The starting design is a 78-residue minibinder that lays two helices, and the loop joining them, against a bacterial ArsR family transcriptional regulatory protein.

Target sequence: MTGGWMKPSSDGAIAEVAGYFRVLAEPTRLKILAALRGGPMSVGQVVEATAGTQANVSKHLQILLDAGMVSRRAQGTSAIYTIIDPLIFALCEQVCDTLAERLEAQAAERASRLRSAVR

Starting design: GLEEKLARLKRWLARARRRYARRVAEAERLKADALEYDDMEPDDVRARFAAYRRGIRALFKGREASLLRQIREVEEAL

A model of the two together, with the target as the first chain:
């Protein structure tokens, strides 16, 4: 995704981006996505992997499906879910990396100043 | 000091390179899964993952270039 969605005249695109992040701002949904990162799963497998309840997991899977982050297919009497939007993982990891690097740099600067002031 | 900053920048560069390699491999595996279990058209799945691959490559190349520039600047100051 590149280009003008950050410009003032792109209010529709801004709303879409905000909606995307709202879906990710739920710990249960992030746990479900982390479980599916390992491969396709039925609802029951997701329930086991997340220590959740069937009802709550099913609700969140529907939200992820509607957001286009997962896909669903029938396999016998089960619905199997799979990841179709890997951007989620890159975003989370990039944020974590950026924050960690900032903290490391700040800590190094503080330590250097303290060492220079002390004899 | 500058030597500590250089070591830190080199660690960040190595981490960025490893993370990018892992993301590429993961994207291929997730694409394969989606092609087997998805009722989306295969060409739509391929296009989605191709776009993702282009995006993470561009971000990585920007980050890599920035870190290499900072490394050169520190090396020149030493």
């Amino acid at each position: 995704m590149t280009g003008g969605w950050m410009k003032p005249s792109s209010d529709g695109a801004i709303a879409e981006v905000a909606g995307y992040f709202r879906v990710l701002a739920e710990p249960t949904r992030l746990k479900i996505l982390a479980a599916l990162r390992g491969g396709p799963m039925s609802v029951g497998q997701v329930v086991e992997a997340t220590a959740g309840t069937q009802a709550n997991v099913s609700k969140h899977l529907q939200i992820l499906l509607d957001a286009g982050m997962v896909s669903r297919r029938a396999q016998g009497t089960s619905a199997i879910y799979t990841i179709i939007d890997p951007l989620i993982f890159a975003l989370c990891e990039q944020v974590c990396d950026t924050l960690a690097e900032r903290l490391e740099a700040q800590a190094a600067e503080r330590a250097s100043r303290l060492r220079s002031a002390v004899r | 000091g500058l030597e500590e900053k250089l070591a830190r920048l080199k660690r960040w560069l190595a981490r960025a390179r490893r993370r990018y390699a892992r993301r590429v491999a993961e994207a291929e595996r997730l694409k394969a899964d989606a092609l087997e279990y998805d009722d989306m058209e295969p060409d739509d799945v391929r296009a989605r993952f191709a776009a993702y691959r282009r995006g993470i490559r561009a971000l990585f190349k920007g980050r890599e270039a920035s870190l290499l520039r900072q490394i050169r600047e520190v090396e020149e100051a030493l």

The binder's first helix presents Trp12, Arg15, Arg19 and Arg23 to an acidic stretch of target helix running from Glu93 to Glu104. Farther along, binder Glu26 pairs with target Arg37, and binder Leu30 rests on target Ile83. The loop meets the target's strands, and the second helix returns across target Ile84 and Pro86. Every structure and binding outcome described here is computed rather than measured. Each mutant is made from, and compared with, the best design so far, called the template.

## Mutant 1: W12R and E26K

For W12R with E26K, the model expects binding to fall. In the template, binder Trp12 contacts target Glu101 and Glu104, while binder Glu26 forms a salt bridge with target Arg37. The mutant cannot be placed reliably. Repulsion between the new lysine and that arginine is plausible, but the two mutations are not separated.

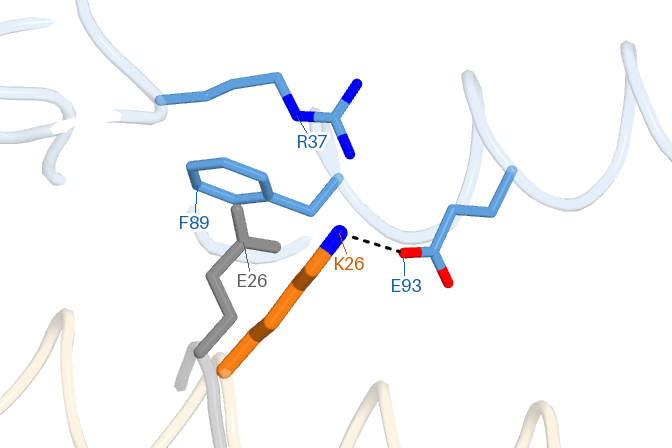
E26K beside target Arg37, Phe89 and Glu93, with the old side chain gray, the new one orange and target residues blue. Throughout, dashed lines are the polar contacts of just the one model drawn; the text goes by what most predictions agree on, which may be fewer bonds.

## Mutant 2: D33N

With D33N, predicted binding is about level with the template. Asparagine lies against target Pro40 as aspartate did, and binder Asp39 gains a hydrogen bond to target Ser71. Contact with the proline ring apparently needs no negative charge.

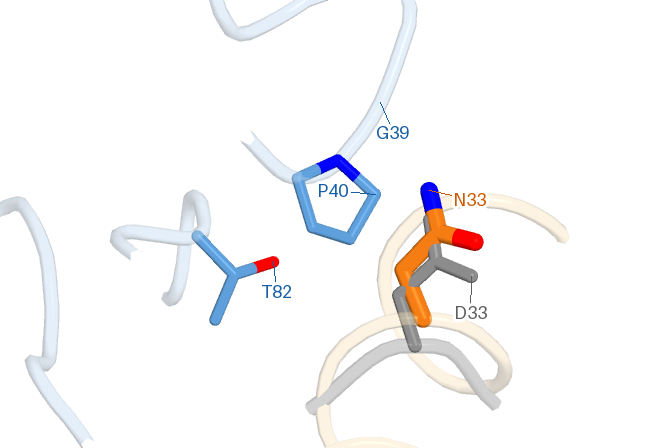
D33N near target Gly39, Pro40 and Thr82.

## Mutant 3: R48Y

If the binder takes on R48Y, its engagement is predicted to be impaired. From the second helix, binder Arg48 lies on target Ile84 and hydrogen-bonds to the target backbone at Gly68 and Ile84. The mutant has no dependable placement, perhaps because a rigid phenol cannot reproduce arginine's flexible reach and multiple hydrogen-bond donors.

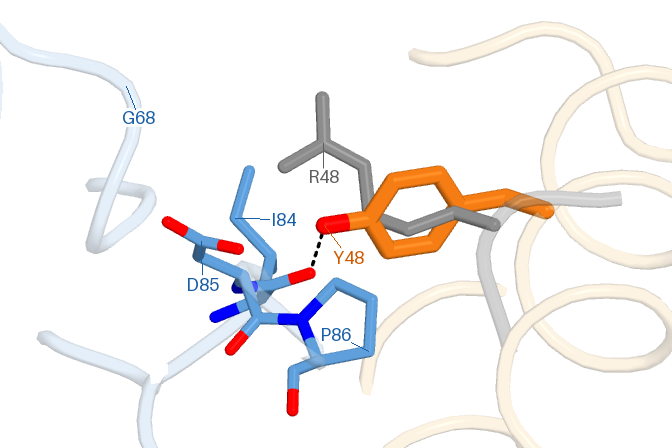
R48Y with target Gly68, Ile84, Asp85 and Pro86.

## Mutant 4: D33Y

Provided D33Y is present, the binder's modelled hold stays much the same. The ring covers target Gly39 as well as Pro40, but broader contact with this target loop brings no evident advantage.

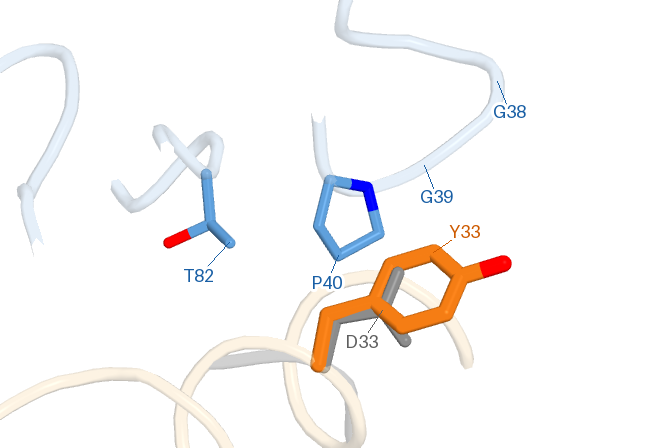
D33Y beside target Gly38, Gly39, Pro40 and Thr82.

## Mutant 5: W12Y and Y37H

With W12Y and Y37H, the complex is expected to remain about as stable. Binder Tyr12 preserves tryptophan's packing on target Glu101 and hydrogen bond to Glu104. At the end of the first helix, binder Tyr37 touched target Pro40, Arg73 and Ile80; histidine concentrates on Arg73, adding hydrogen bonds that may offset the lost packing.

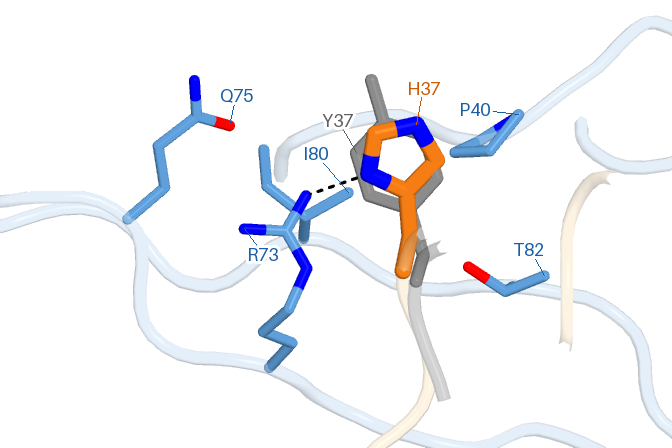
Y37H among target Pro40, Arg73, Gln75, Ile80 and Thr82.

## Mutant 6: D38A

Once D38A is introduced, the binder is predicted to bind far more tightly. In the binder's loop, Asp38 hydrogen-bonded to target Ser71. Alanine only grazes target Ser71, Arg73, Thr82 and Ile84, while binder Asp39 gains a backbone hydrogen bond with that serine. A methyl group may let the loop settle without the cost of stripping water from a carboxylate. This mutant becomes the template.

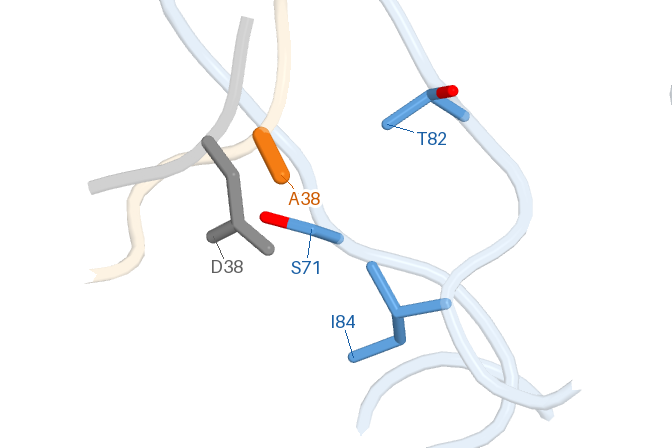
D38A with target Ser71, Thr82 and Ile84.

## Mutant 7: L30P

For L30P, the model expects binding to fall sharply. Binder Leu30 sits against target Ile83 and Phe89 in the template, and the mutant finds no convincing bound arrangement. Proline lacks both leucine's reach and a backbone amide hydrogen, so it probably disturbs the hydrophobic contact and the first helix together.

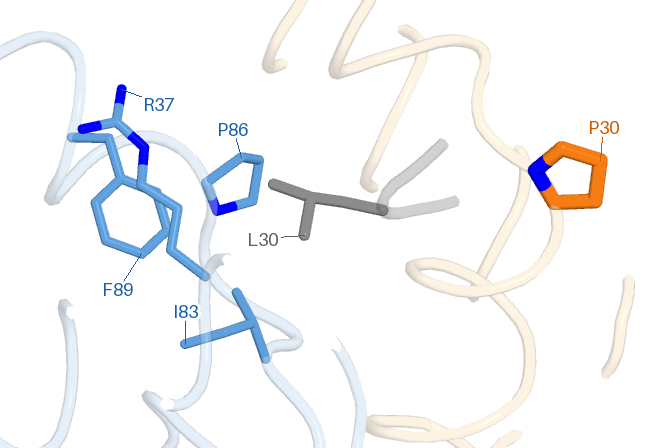
L30P, laid onto the template's pose, with target Arg37, Ile83, Pro86 and Phe89.

## Mutant 8: R15T

With R15T, computed binding is essentially unchanged from the template. Binder Arg15 formed a salt bridge with target Glu104, whereas threonine makes no lasting contact. The bridge seems dispensable, as is common where water competes for charged groups.

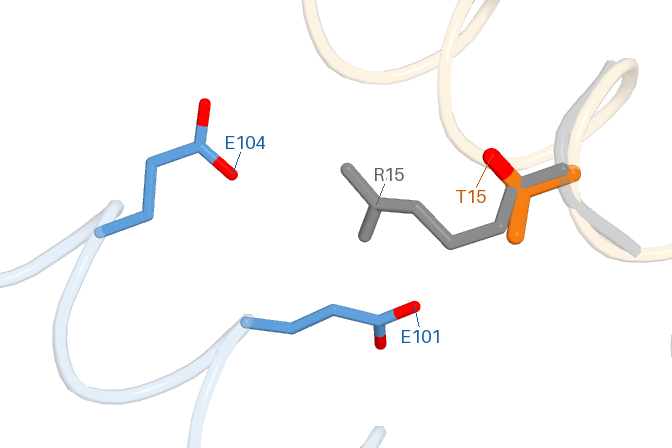
R15T opposite target Glu101 and Glu104.

## Mutant 9: R23H and Y37H

If the binder takes on R23H and Y37H, its engagement is expected to be preserved. Binder His23 still touches target Ala90 and meets target Glu93 through packing and a hydrogen bond in place of a salt bridge. Binder His37 keeps tyrosine's contacts with target Pro40 and Thr82. Both histidines appear adequate, although opposing effects could cancel.

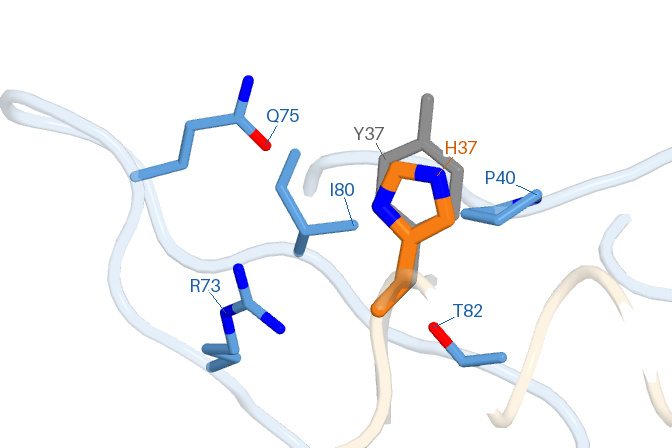
Y37H with target Pro40, Arg73 and Thr82.

## Mutant 10: A38L

With A38L present, the binder's predicted hold loosens. Leucine presses on target Ser71, Arg72 and Thr82, a surface alanine scarcely reached. Some packing is gained elsewhere, but binder Arg29, Leu30 and Glu36 lose contacts with target Arg37, Phe89 and Arg73, respectively. Bulk in the loop may displace the adjoining helix.

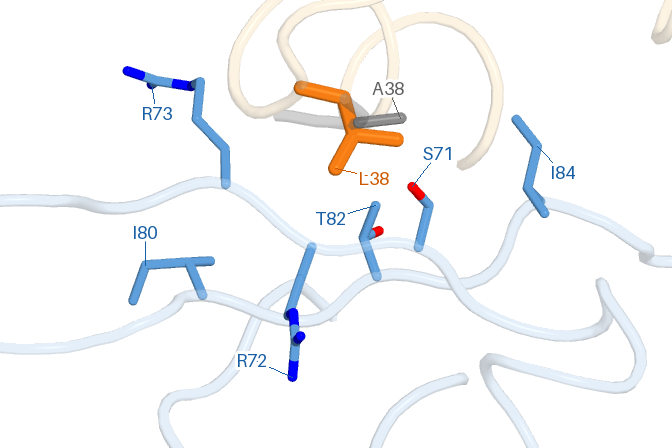
A38L against target Ser71, Arg72, Arg73 and Thr82.

## Mutant 11: E26Y

Owing to E26Y, the modelled complex weakens. Tyrosine lies against target Arg37 and Phe89 but cannot keep glutamate's salt bridge to the arginine, and binder Leu30 trades target Phe89 for Pro86. Together with the earlier mutant containing E26K, this suggests that binder position 26 benefits from a negative charge.

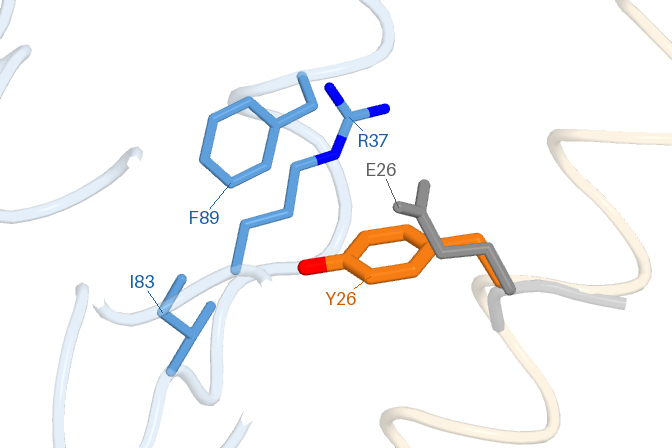
E26Y beside target Arg37, Ile83 and Phe89.

## Mutant 12: R29Q and L30V

Once R29Q and L30V are introduced, the binder is predicted to bind far more loosely. In the template, binder Arg29 hydrogen-bonds to the backbone of target Arg37, and binder Leu30 spans target Ile83 and Phe89. The mutant's placement is uncertain. Valine is shorter than leucine and less suited to a helix, but either mutation could be responsible.

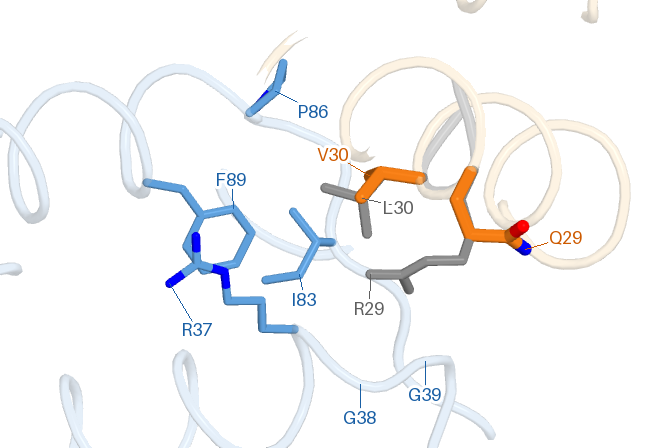
R29Q and L30V near target Arg37, Ile83, Pro86 and Phe89.

## Mutant 13: W12F

For W12F, the model expects binding to hold. Phenylalanine only brushes target Glu101 and loses tryptophan's hydrogen bond to target Glu104. Since tyrosine was also tolerated in a double mutant, neither the large indole nor its hydrogen bond seems essential.

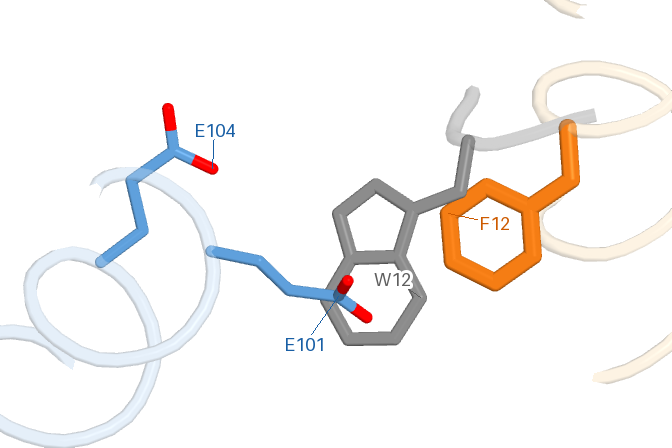
W12F facing target Glu101 and Glu104.

## Mutant 14: E4L

With E4L, predicted binding stays close to the template's. Near the binder's amino terminus, Glu4 made only glancing contact with target Arg115, and leucine has no persistent partner. This edge of the interface appears to contribute little.

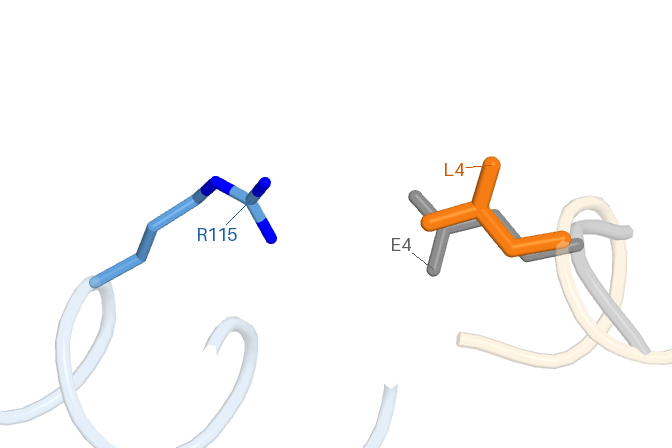
E4L near target Arg115.

## Mutant 15: R23Q

If the binder takes on R23Q, its engagement is predicted to be enhanced. Binder Arg23 touched target Ala90 and formed a salt bridge with target Glu93; glutamine simply hydrogen-bonds to Glu93. At target Ile84, binder Phe49 gains packing while binder Arg48 loses a hydrogen bond. A shorter amide may fit better, though the contacts do not clearly explain the gain, and the earlier pair containing His23 brought none. R23Q joins D38A in the template.

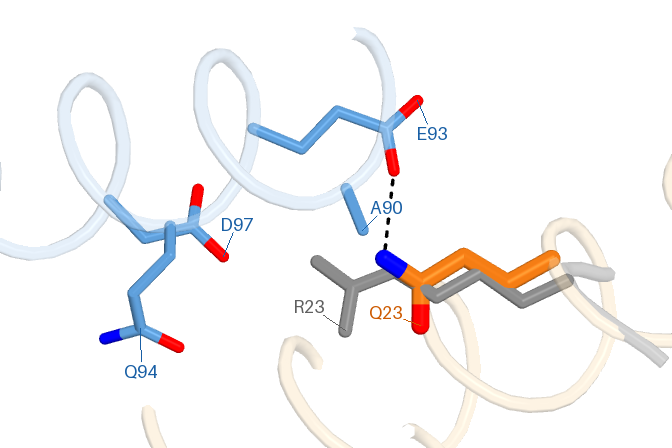
R23Q along target Ala90, Glu93, Gln94 and Asp97.

## Mutant 16: A51R and Y52S

Provided A51R and Y52S are present, the binder's computed hold tightens. Binder Tyr52 covered target Pro86, Leu87 and Ala90; serine keeps the proline contact and hydrogen-bonds to target Asp85. Binder Gln23 and Ala27 now reach target Ala90 and Pro86, respectively, suggesting closer seating. Binder position 51 has no stable target contact before or after, yet an indirect contribution cannot be excluded. Both mutations enter the template.

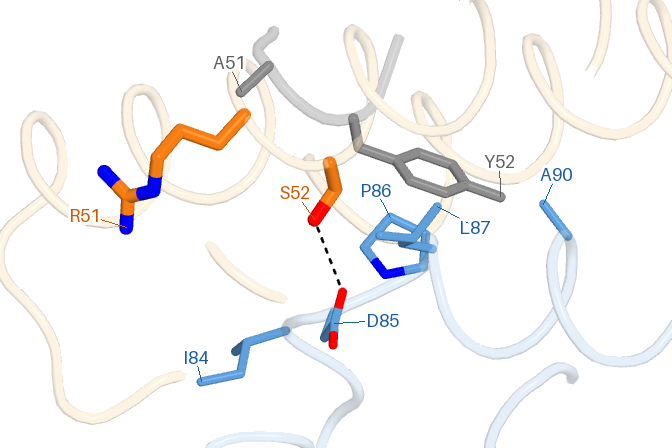
A51R and Y52S near target Asp85, Pro86, Leu87 and Ala90.

## Mutant 17: W12R and A34V

Owing to W12R and A34V, the predicted complex weakens greatly. Binder Arg12 forms salt bridges with target Glu101 and Glu104, where tryptophan had packed, but binder Glu4 and Arg8 lose contacts farther along that target helix. Binder Val34 bears on target Ile84, which alanine hardly touched. Loss of the aromatic ring or crowding by valine could be responsible; neither mutation is tested alone.

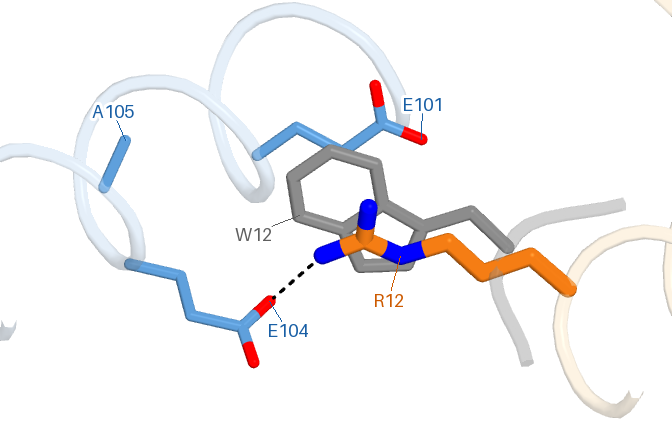
W12R with target Glu101, Glu104 and Ala105.

## Mutant 18: Y37W

Once Y37W is introduced, the binder is expected to bind much as before. Tryptophan keeps tyrosine's contacts with target Pro40 and Thr82 and extends to Gln75 and Ile80, but the backbone hydrogen bond with target Arg73 disappears. This site seems to accept rings of several sizes.

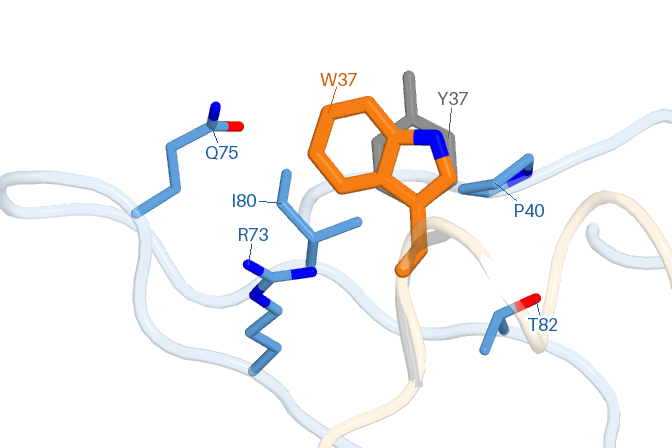
Y37W among target Pro40, Arg73, Gln75, Ile80 and Thr82.

## Mutant 19: D33T

For D33T, the model expects binding to hold. Threonine rests on target Pro40 like aspartate, although binder Arg8 and Tyr37 lose packing on target Ala105 and Thr82, respectively. As with asparagine and tyrosine, side-chain identity appears to matter little here.

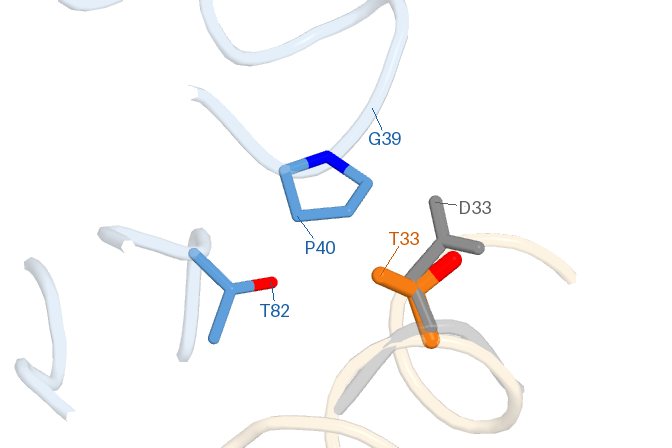
D33T beside target Gly39, Pro40 and Thr82.

## The resulting design

The best design of the series carries R23Q, D38A, A51R and Y52S. Its interface is modelled with confidence, and its predicted binding is far better than that of the starting design.

Final sequence: GLEEKLARLKRWLARARRRYARQVAEAERLKADALEYADMEPDDVRARFARSRRGIRALFKGREASLLRQIREVEEAL

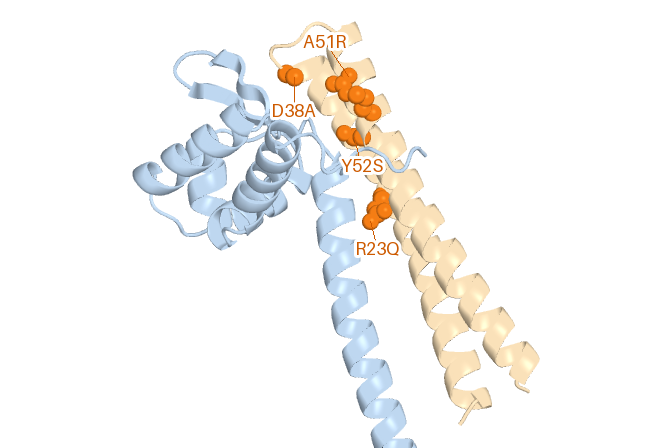
The whole final complex, with the target pale blue, the binder pale orange and side chains that differ from the start as orange spheres.

Against this target, the predictions favor a binder with leucine at position 30 on target Ile83 and Phe89, glutamate at 26 opposite target Arg37, and arginine at 48 beside target Ile84 and Asp85. They strongly favor a small, uncharged residue at binder position 38, where the loop meets the target's strands. They also prefer glutamine at binder position 23, facing target Glu93, and serine at 52, facing target Asp85, although that serine is assessed only together with binder Arg51.

Binder positions 12 and 37 accept several aromatic side chains, while 4, 15 and 33 tolerate the replacements tried. The predictions disfavor proline at binder position 30, tyrosine at 26 or 48, and aspartate or leucine at 38, as well as R29Q combined with L30V and W12R combined with either E26K or A34V.